The target is a peptidase from Pantoea, possibly a single domain of it: MLSASDYPDIGIVKGSLLTVDRSLPPQHGNIIITSVNDELVLRRLLLIPSPALQELSGNGELVPLMADFDLSVWGVVSYALTDLARLGFNHTPQE

The starting binder is a nanobody, numbered sequentially along its chain: DVQLQASGGGSVQAGGSLRLSCVASQNVSWFTSVGWYRQVPGSQRERVALIIGDYIYYAGSVEGRFTISRDNAKNSIYLQMNNLKPEDSAVYYCRASRAYSYWGQGTQVTVSS

The two are predicted to dock like this:
Amino acid sequence: MLSASDYPDIGIVKGSLLTVDRSLPPQHGNIIITSVNDELVLRRLLLIPSPALQELSGNGELVPLMADFDLSVWGVVSYALTDLARLGFNHTPQE
Amino acid sequence: DVQLQASGGGSVQAGGSLRLSCVASQNVSWFTSVGWYRQVPGSQRERVALIIGDYIYYAGSVEGRFTISRDNAKNSIYLQMNNLKPEDSAVYYCRASRAYSYWGQGTQVTVSS
Repeated sequence: MLSASDYPDIGIVKGSLLTVDRSLPPQHGNIIITSVNDELVLRRLLLIPSPALQELSGNGELVPLMADFDLSVWGVVSYALTDLARLGFNHTPQE
Repeated sequence: DVQLQASGGGSVQAGGSLRLSCVASQNVSWFTSVGWYRQVPGSQRERVALIIGDYIYYAGSVEGRFTISRDNAKNSIYLQMNNLKPEDSAVYYCRASRAYSYWGQGTQVTVSS
């Protein structure tokens, strides 16, 4: 999936290709894809001392998982690939 | 579609034990978050226990007395409730999620003094 925004603190820029591993169990500090208002978004998952989501842009605001706020973890973002040469990810290399 | 069936509720005297079960219609290992919630009529639903990945959380009122577990081979989520108190009386709901949340129908637990 392609990133729609820059997240430079974690090495993601707009247009980076993100790989998602849905077999990884979520761990503290992982970047995850989660559902907020029926939209899939990127967040940092914090599990210590208690579960919370941290926004990756703006002020890095924390949203604690209160009793009425459901956590969903669609998958864990494992790698980001950035197209530094601006070739497009479907580019067939010459040679 | 995902279906969750909760069972194991009943009446018990204070100090007793119950084990709640929740059977999923698909592989329970697919869910990234599973939990148990409870509700007394007229009150908001309270999160009792939650598993996220390898992390487990309990409400302070049940910590040390309740144990959540998951058995992937049986597609089941359990809540072992020990040393039950009258204030534990409620309808208990299981929840499982990945992108979306799925809820069981609930099972009544009644603890008499």

Every structure and effect on binding described here comes from computation, not experiment.

Q: Is Y55G, in the binder's CDR2 loop, expected to enhance affinity, reduce it or leave it unchanged?

A: Reduce it. The binder's Tyr55 rests against target Gln27, Leu47 and Ile48. Glycine has no side chain to cover that surface, which may explain why the variant finds no reliable binding position. The starting sequence remains the working design.

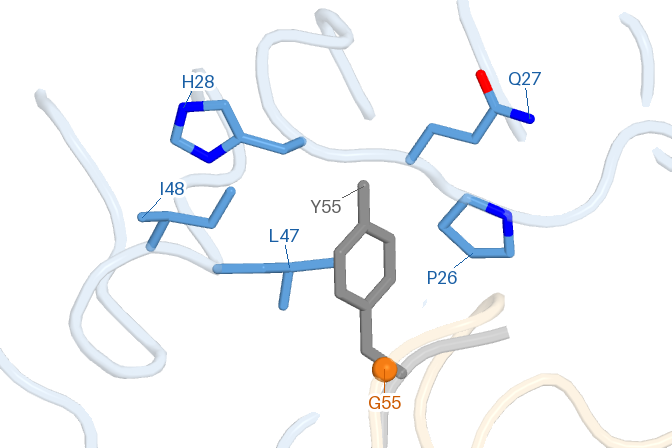
Y55G near target Gln27, Leu47 and Ile48, with the old side chain gray, the new one orange and target residues blue. These views use one predicted model apiece and draw its polar contacts as dashes; a bond that most other predictions lack is treated as absent in the text.

Q: Where does R98Y, in CDR3, stand relative to the working design?

A: Ahead in predicted binding, so it is kept. Tyrosine retains arginine's packing on target Arg22 and its backbone hydrogen bond with Val73. It gives up contact with Trp74 and the hydrogen bond to Arg22's backbone, while binder Thr32 also loses a hydrogen bond. The contacts do not explain the gain, though removing a positive charge beside Arg22 may help.

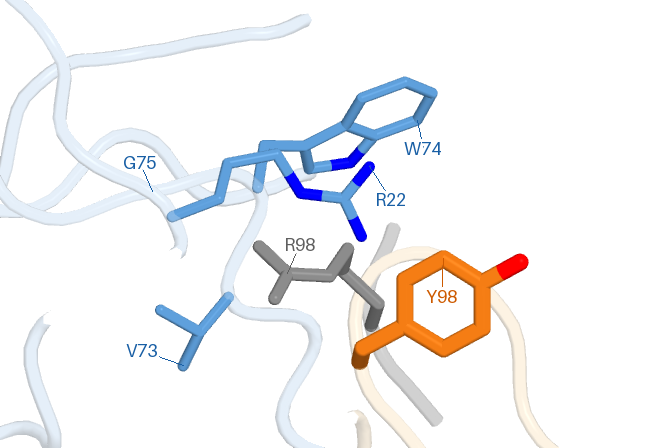
R98Y beside target Arg22, Val73 and Trp74.

Q: Do Y55W, S97K and A99S together undermine the working design?

A: Yes, severely, in the prediction. Beforehand, binder Tyr55 touches target Leu47 and Ile48, while in CDR3 Ser97 hydrogen-bonds to Leu71's backbone and Ala99 meets Ser72 and Trp74. All three side chains grow and the placement becomes uncertain, but no single mutation can be blamed.

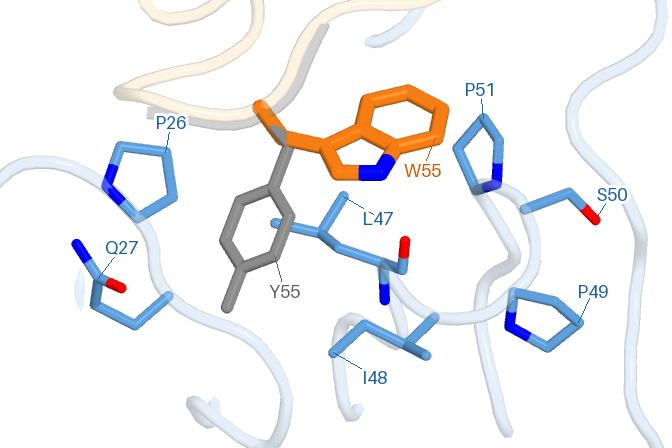
Y55W laid onto the earlier design's pose, near target Leu47, Ile48 and Pro51.

Q: What is the net effect of Y55W, Y57W and S97N?

A: A large predicted loss, with no dependable complex. The binder's Tyr57, in CDR2, hydrogen-bonds to target Leu47's backbone and lies against Ser50 and Pro51. Tryptophan lacks its hydroxyl, and the extra bulk at all three positions may not fit this arrangement.

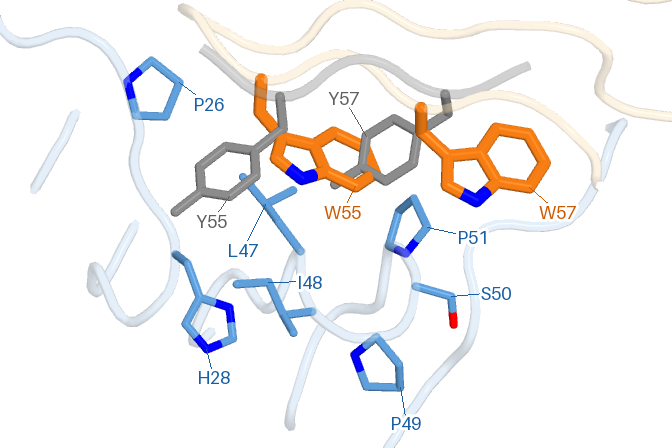
Y55W and Y57W near target Leu47, Ser50 and Pro51.

Q: Is the combination of Y57F, R95Y and Y100E enhancing, neutral or detrimental?

A: Detrimental to modelled affinity. Binder Phe57 packs on target Leu47, Ser50 and Pro51 but loses the hydrogen bond. In CDR3, Tyr95 trades a salt bridge with Asp70 for a hydrogen bond to Leu71's backbone, and Glu100 leaves Trp74 and only grazes Ser72. Binder Tyr98 also loses its backbone bond with Val73. A new backbone bond from framework Arg47 to target Ala67 apparently cannot compensate.

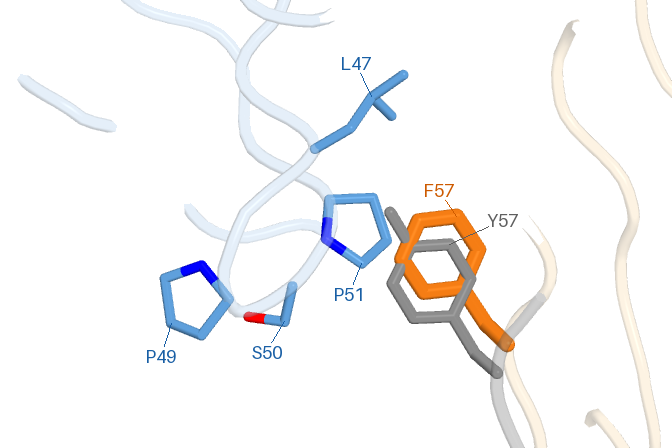
Y57F beside target Leu47, Ser50 and Pro51.

Q: How does S97K alone compare with the working design?

A: It is predicted to fall far behind. The binder's small Ser97 hydrogen-bonds to the backbone of target Leu71. Lysine might seem suited to nearby Asp70, yet no convincing complex forms. Perhaps the long chain cannot be accommodated as the binder currently sits.

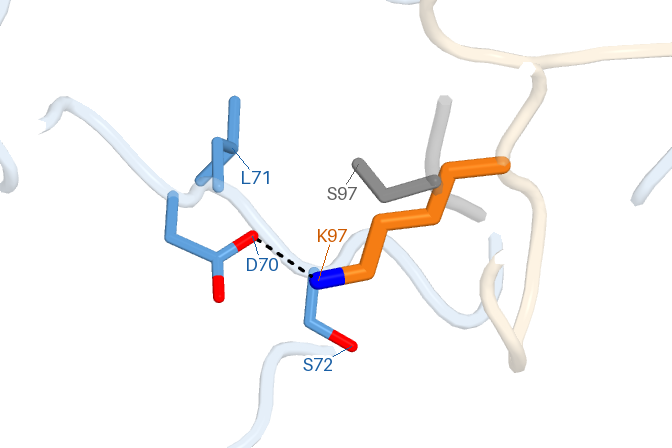
S97K near target Asp70, Leu71 and Ser72.

Q: Do G53D, Y57E and Y100F weaken what the working design does well?

A: Yes, greatly, by the calculation, which cannot place this variant reliably. Binder Gly53, in CDR2, just brushes target Pro25 and Pro26, Tyr57 lies on Ser50 and Pro51, and Tyr100 meets Trp74. Two new negative charges beside proline-rich surfaces are a plausible cause, though neither is tested alone.

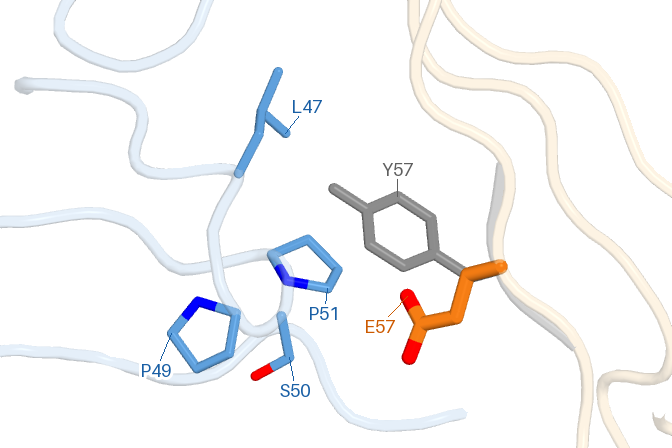
Y57E laid onto the earlier design's pose, near target Leu47, Ser50 and Pro51.

Q: What happens to binding overall with W30L, S97K and Y100F?

A: A large loss is expected, and the docking is again uncertain. Binder Trp30, in CDR1, has no lasting target contact to lose, and Phe100 retains an aromatic ring. S97K does similar damage alone, so it could account for the result.

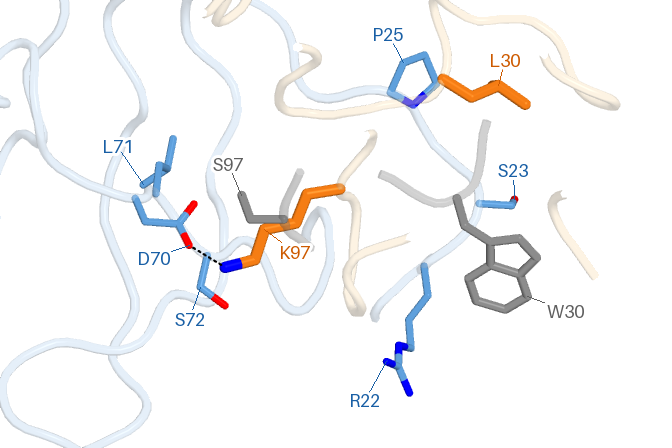
S97K and W30L with target Arg22, Ser23, Asp70 and Ser72.

Q: How would you classify the effect of Y98I on affinity?

A: Strongly detrimental in the model, with no settled binding position. The binder's Tyr98 lies against target Arg22 and pairs its backbone with Val73. Isoleucine is shorter and branches near the backbone, so it probably cannot reproduce that fit.

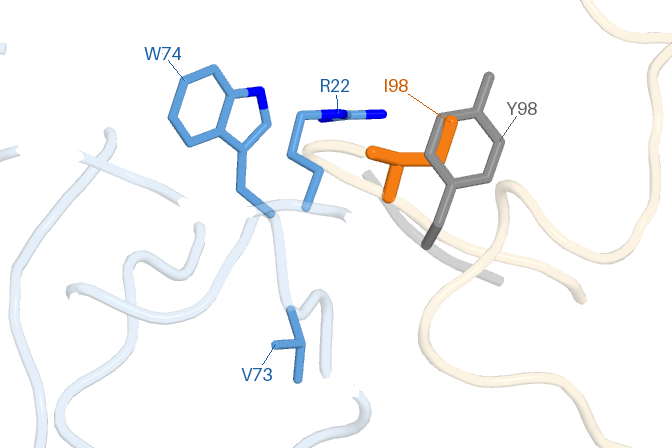
Y98I near target Arg22, Val73 and Trp74.

Q: Where does T32I, in CDR1, stand against the working design?

A: Far behind in computed binding. Binder Thr32 touches target Pro26 and Val73, nonpolar neighbours that ought to suit isoleucine. Still, no trustworthy complex emerges, and the old contacts do not say why.

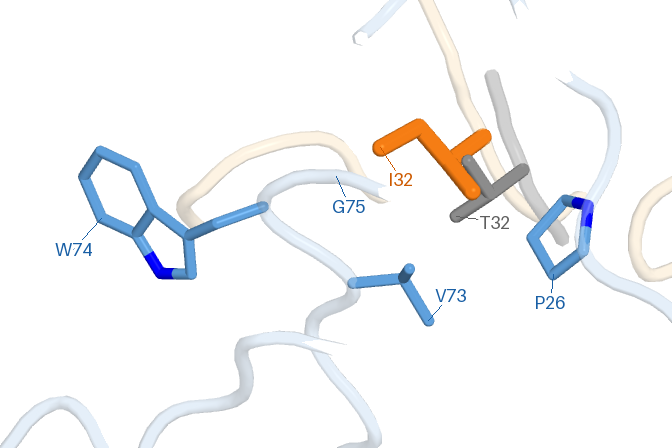
T32I near target Pro26 and Val73.

Q: Does combining T32I, I52M and S97K undermine the working design?

A: No, it builds on it with a large predicted gain, and all three are kept. The binder shifts on the target. Its Ile32 now reaches target Leu45 and Leu71 as well as Pro26 and Val73. Met52, in CDR2, keeps isoleucine's contacts with Leu47, Pro51 and Leu71 and adds Phe69. Lys97 forms a salt bridge with Asp70, hydrogen-bonds to Ser72 and to Asp70's backbone, and lies along Leu71. Binder Trp30 gains a bond to Arg22's backbone, Tyr55 moves onto Ser50 and Pro51, and Arg47 lets go of Leu65 and Ala67.

T32I and S97K each score poorly alone, so their benefit seems to depend on the combination and its shifted position. Flexible methionine may permit that shift, but I52M is never tested separately.

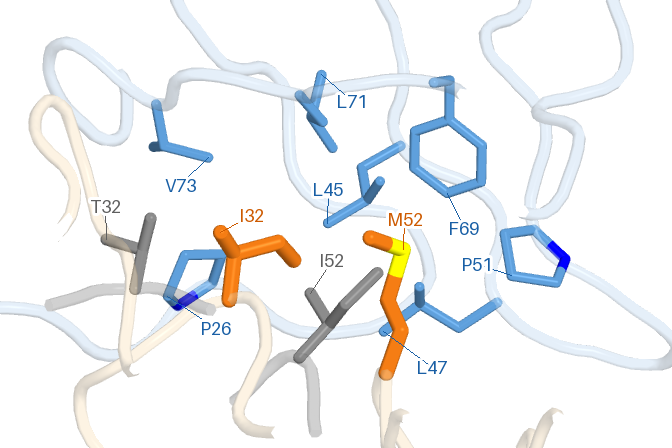
I52M and T32I among target Pro26, Leu45, Leu47, Phe69 and Leu71.

Q: What is the net effect of M52V on the new working design?

A: A large loss in predicted binding. Where the binder's methionine reaches target Leu47, Pro51, Phe69 and Leu71, valine touches only Pro51. Binder Lys97 also loses its bond to Asp70's backbone. This hydrophobic patch appears to need a side chain with reach.

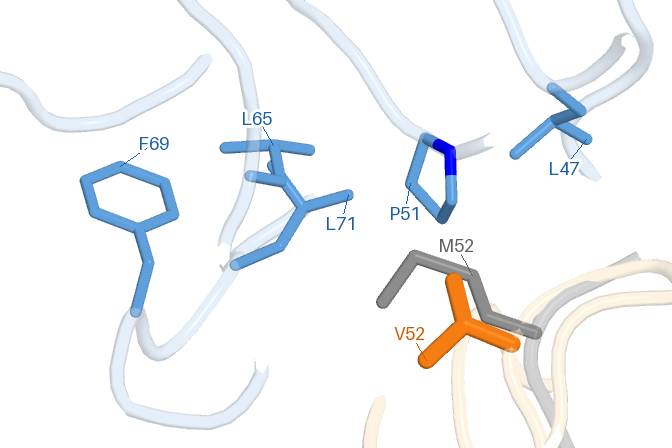
M52V beside target Leu47, Pro51, Phe69 and Leu71.

Q: Are I32V, Y57S and K97A together enhancing, neutral or detrimental?

A: Very detrimental, as modelled, leaving no credible complex. Binder Tyr57 now has no steady target contact, so the other mutations are likelier causes. Valine offers less bulk to the target's Pro26, Leu45, Leu71 and Val73, and alanine cannot replace lysine's bonds to Asp70 and Ser72.

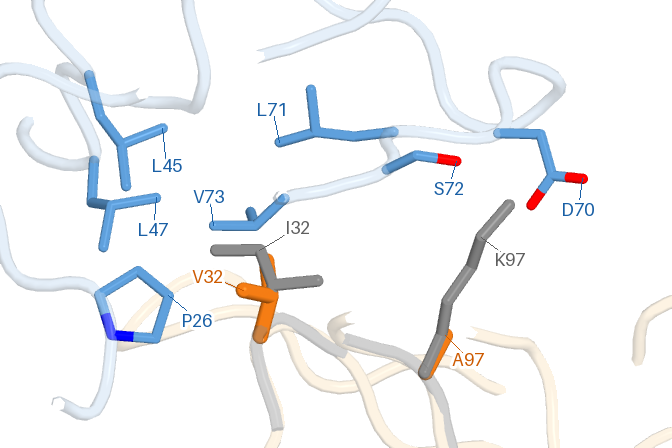
I32V and K97A laid onto the earlier design's pose, near target Leu45, Asp70, Ser72 and Val73.

Q: Where does the variant with S29A, Y55R and Y100F stand?

A: Far behind the working design in the prediction, and without a clear binding position. Binder Ser29, in CDR1, only skims target Pro25, and the change at 100 is conservative. Replacing Tyr55's ring on Ser50 and Pro51 with a flexible, charged chain is the main suspect, though unproven.

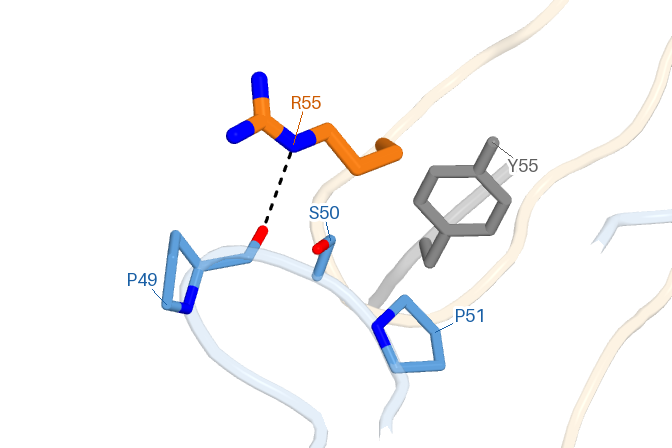
Y55R near target Pro49, Ser50 and Pro51.

Q: Does Y100V undermine the working design?

A: No, its predicted binding keeps pace. Binder Tyr100 packs on target Trp74, whereas valine makes no lasting contact, which suggests that this packing contributes little. With no gain, tyrosine stays.

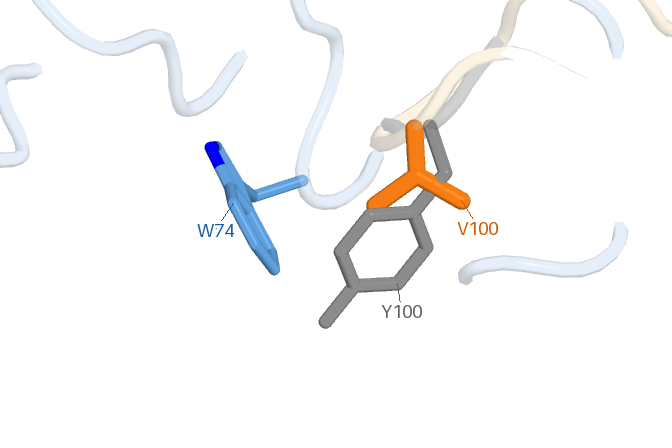
Y100V beside target Trp74.

Q: What is the net effect of Y55W, Y57W and A99S?

A: A net gain in computed binding, and all three enter the working design. Binder Trp55 keeps the packing on target Ser50 and Pro51, while Trp57 reaches Ala67 from a previously idle position. Ser99 preserves alanine's contacts with Ser72, Val73 and Trp74 and adds a hydrogen bond to Arg22. The credit cannot be divided. Each mutation appears in an earlier losing variant, so their value may depend on their partners and the shifted binder.

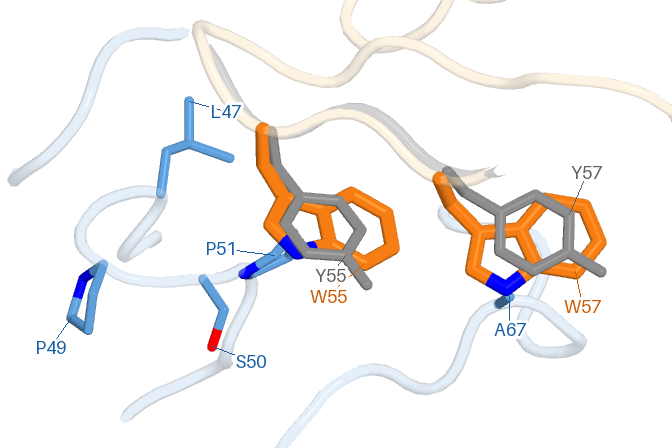
Y55W and Y57W with target Ser50, Pro51 and Ala67.

Q: How would you classify Y98N?

A: Strongly detrimental to predicted affinity. Binder Tyr98 now packs against target Arg22, Pro26, Val73 and Gly75 and hydrogen-bonds to the backbones of Leu24 and Val73. Asparagine is polar but probably too short to span this site, and the placement becomes unreliable.

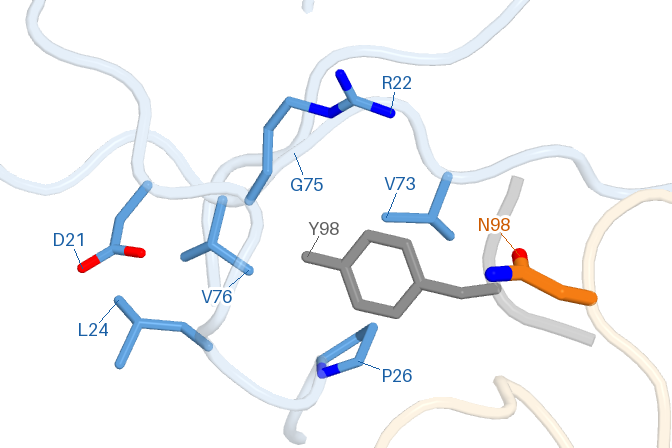
Y98N among target Arg22, Leu24, Pro26 and Val73.

Q: Where does Y100F stand relative to the working design?

A: Level with it in the model, so it is not adopted. The binder's phenylalanine still meets target Trp74, and Ser99 gains a hydrogen bond to Val73's backbone without evident benefit. The hydroxyl at 100 seems dispensable.

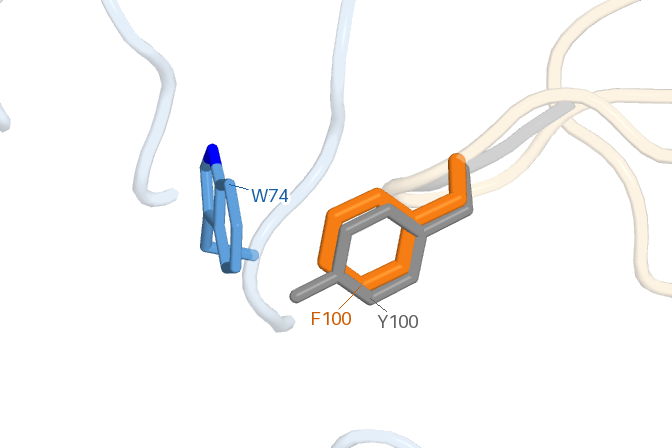
Y100F against target Trp74.

Q: Does Y98L undermine the working design?

A: Yes, expected binding drops sharply, with no dependable complex. Leucine supplies hydrophobic bulk but lacks a ring to lie against target Arg22 and Pro26, or a hydroxyl to reach Leu24. The two residues that work at binder position 98, arginine and tyrosine, are both long, with a flat group and a polar tip, which may be what this site requires.

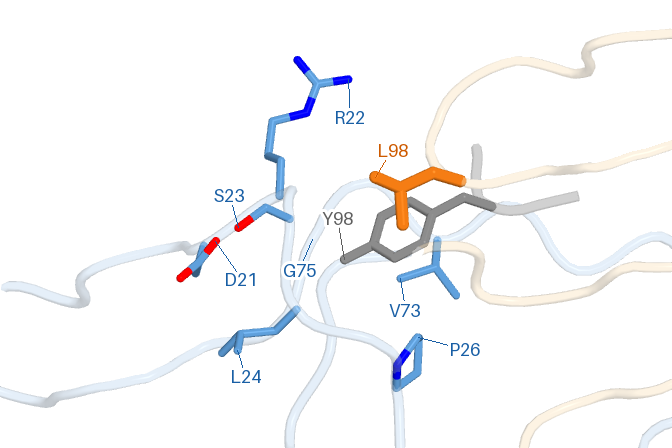
Y98L among target Arg22, Leu24, Pro26 and Val73.

The best design overall carries T32I, I52M, Y55W, Y57W, S97K, R98Y and A99S, and is predicted to bind far better than the start, through a confidently modelled interface: DVQLQASGGGSVQAGGSLRLSCVASQNVSWFISVGWYRQVPGSQRERVALIMGDWIWYAGSVEGRFTISRDNAKNSIYLQMNNLKPEDSAVYYCRAKYSYSYWGQGTQVTVSS

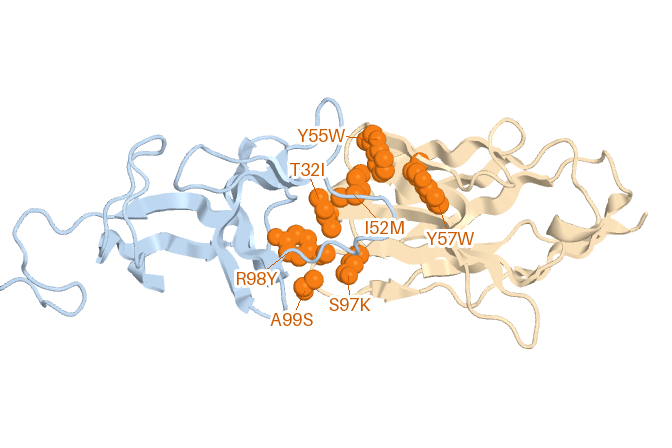
The whole final complex, with the target pale blue, the binder pale orange and side chains that differ from the start as orange spheres.

The predictions favor a binder that covers the target's hydrophobic patch of Pro26, Leu45, Leu47, Pro51, Leu71 and Val73 with isoleucine at 32 and a long, flexible methionine at 52. Alongside these, they favor Lys97 joining Arg95 at target Asp70. Ile32 and Lys97 are favored only as part of the set with Met52.

In CDR3, the models prefer tyrosine at 98, against target Arg22 and Pro26, and a small residue at 99, with both backbones bonding to Val73. Serine at 99 also reaches Arg22. In CDR2, they favor aromatic rings at 55 and 57, facing target Pro51 and Ala67. Position 100 is tolerant, accepting phenylalanine or valine.

The predictions argue against shortening binder residue 52, removing the side chain at 55, or placing isoleucine, leucine or asparagine at 98. Less certainly, since these changes only come in combinations, they also disfavor new charges in CDR2 and losing the salt bridges to target Asp70.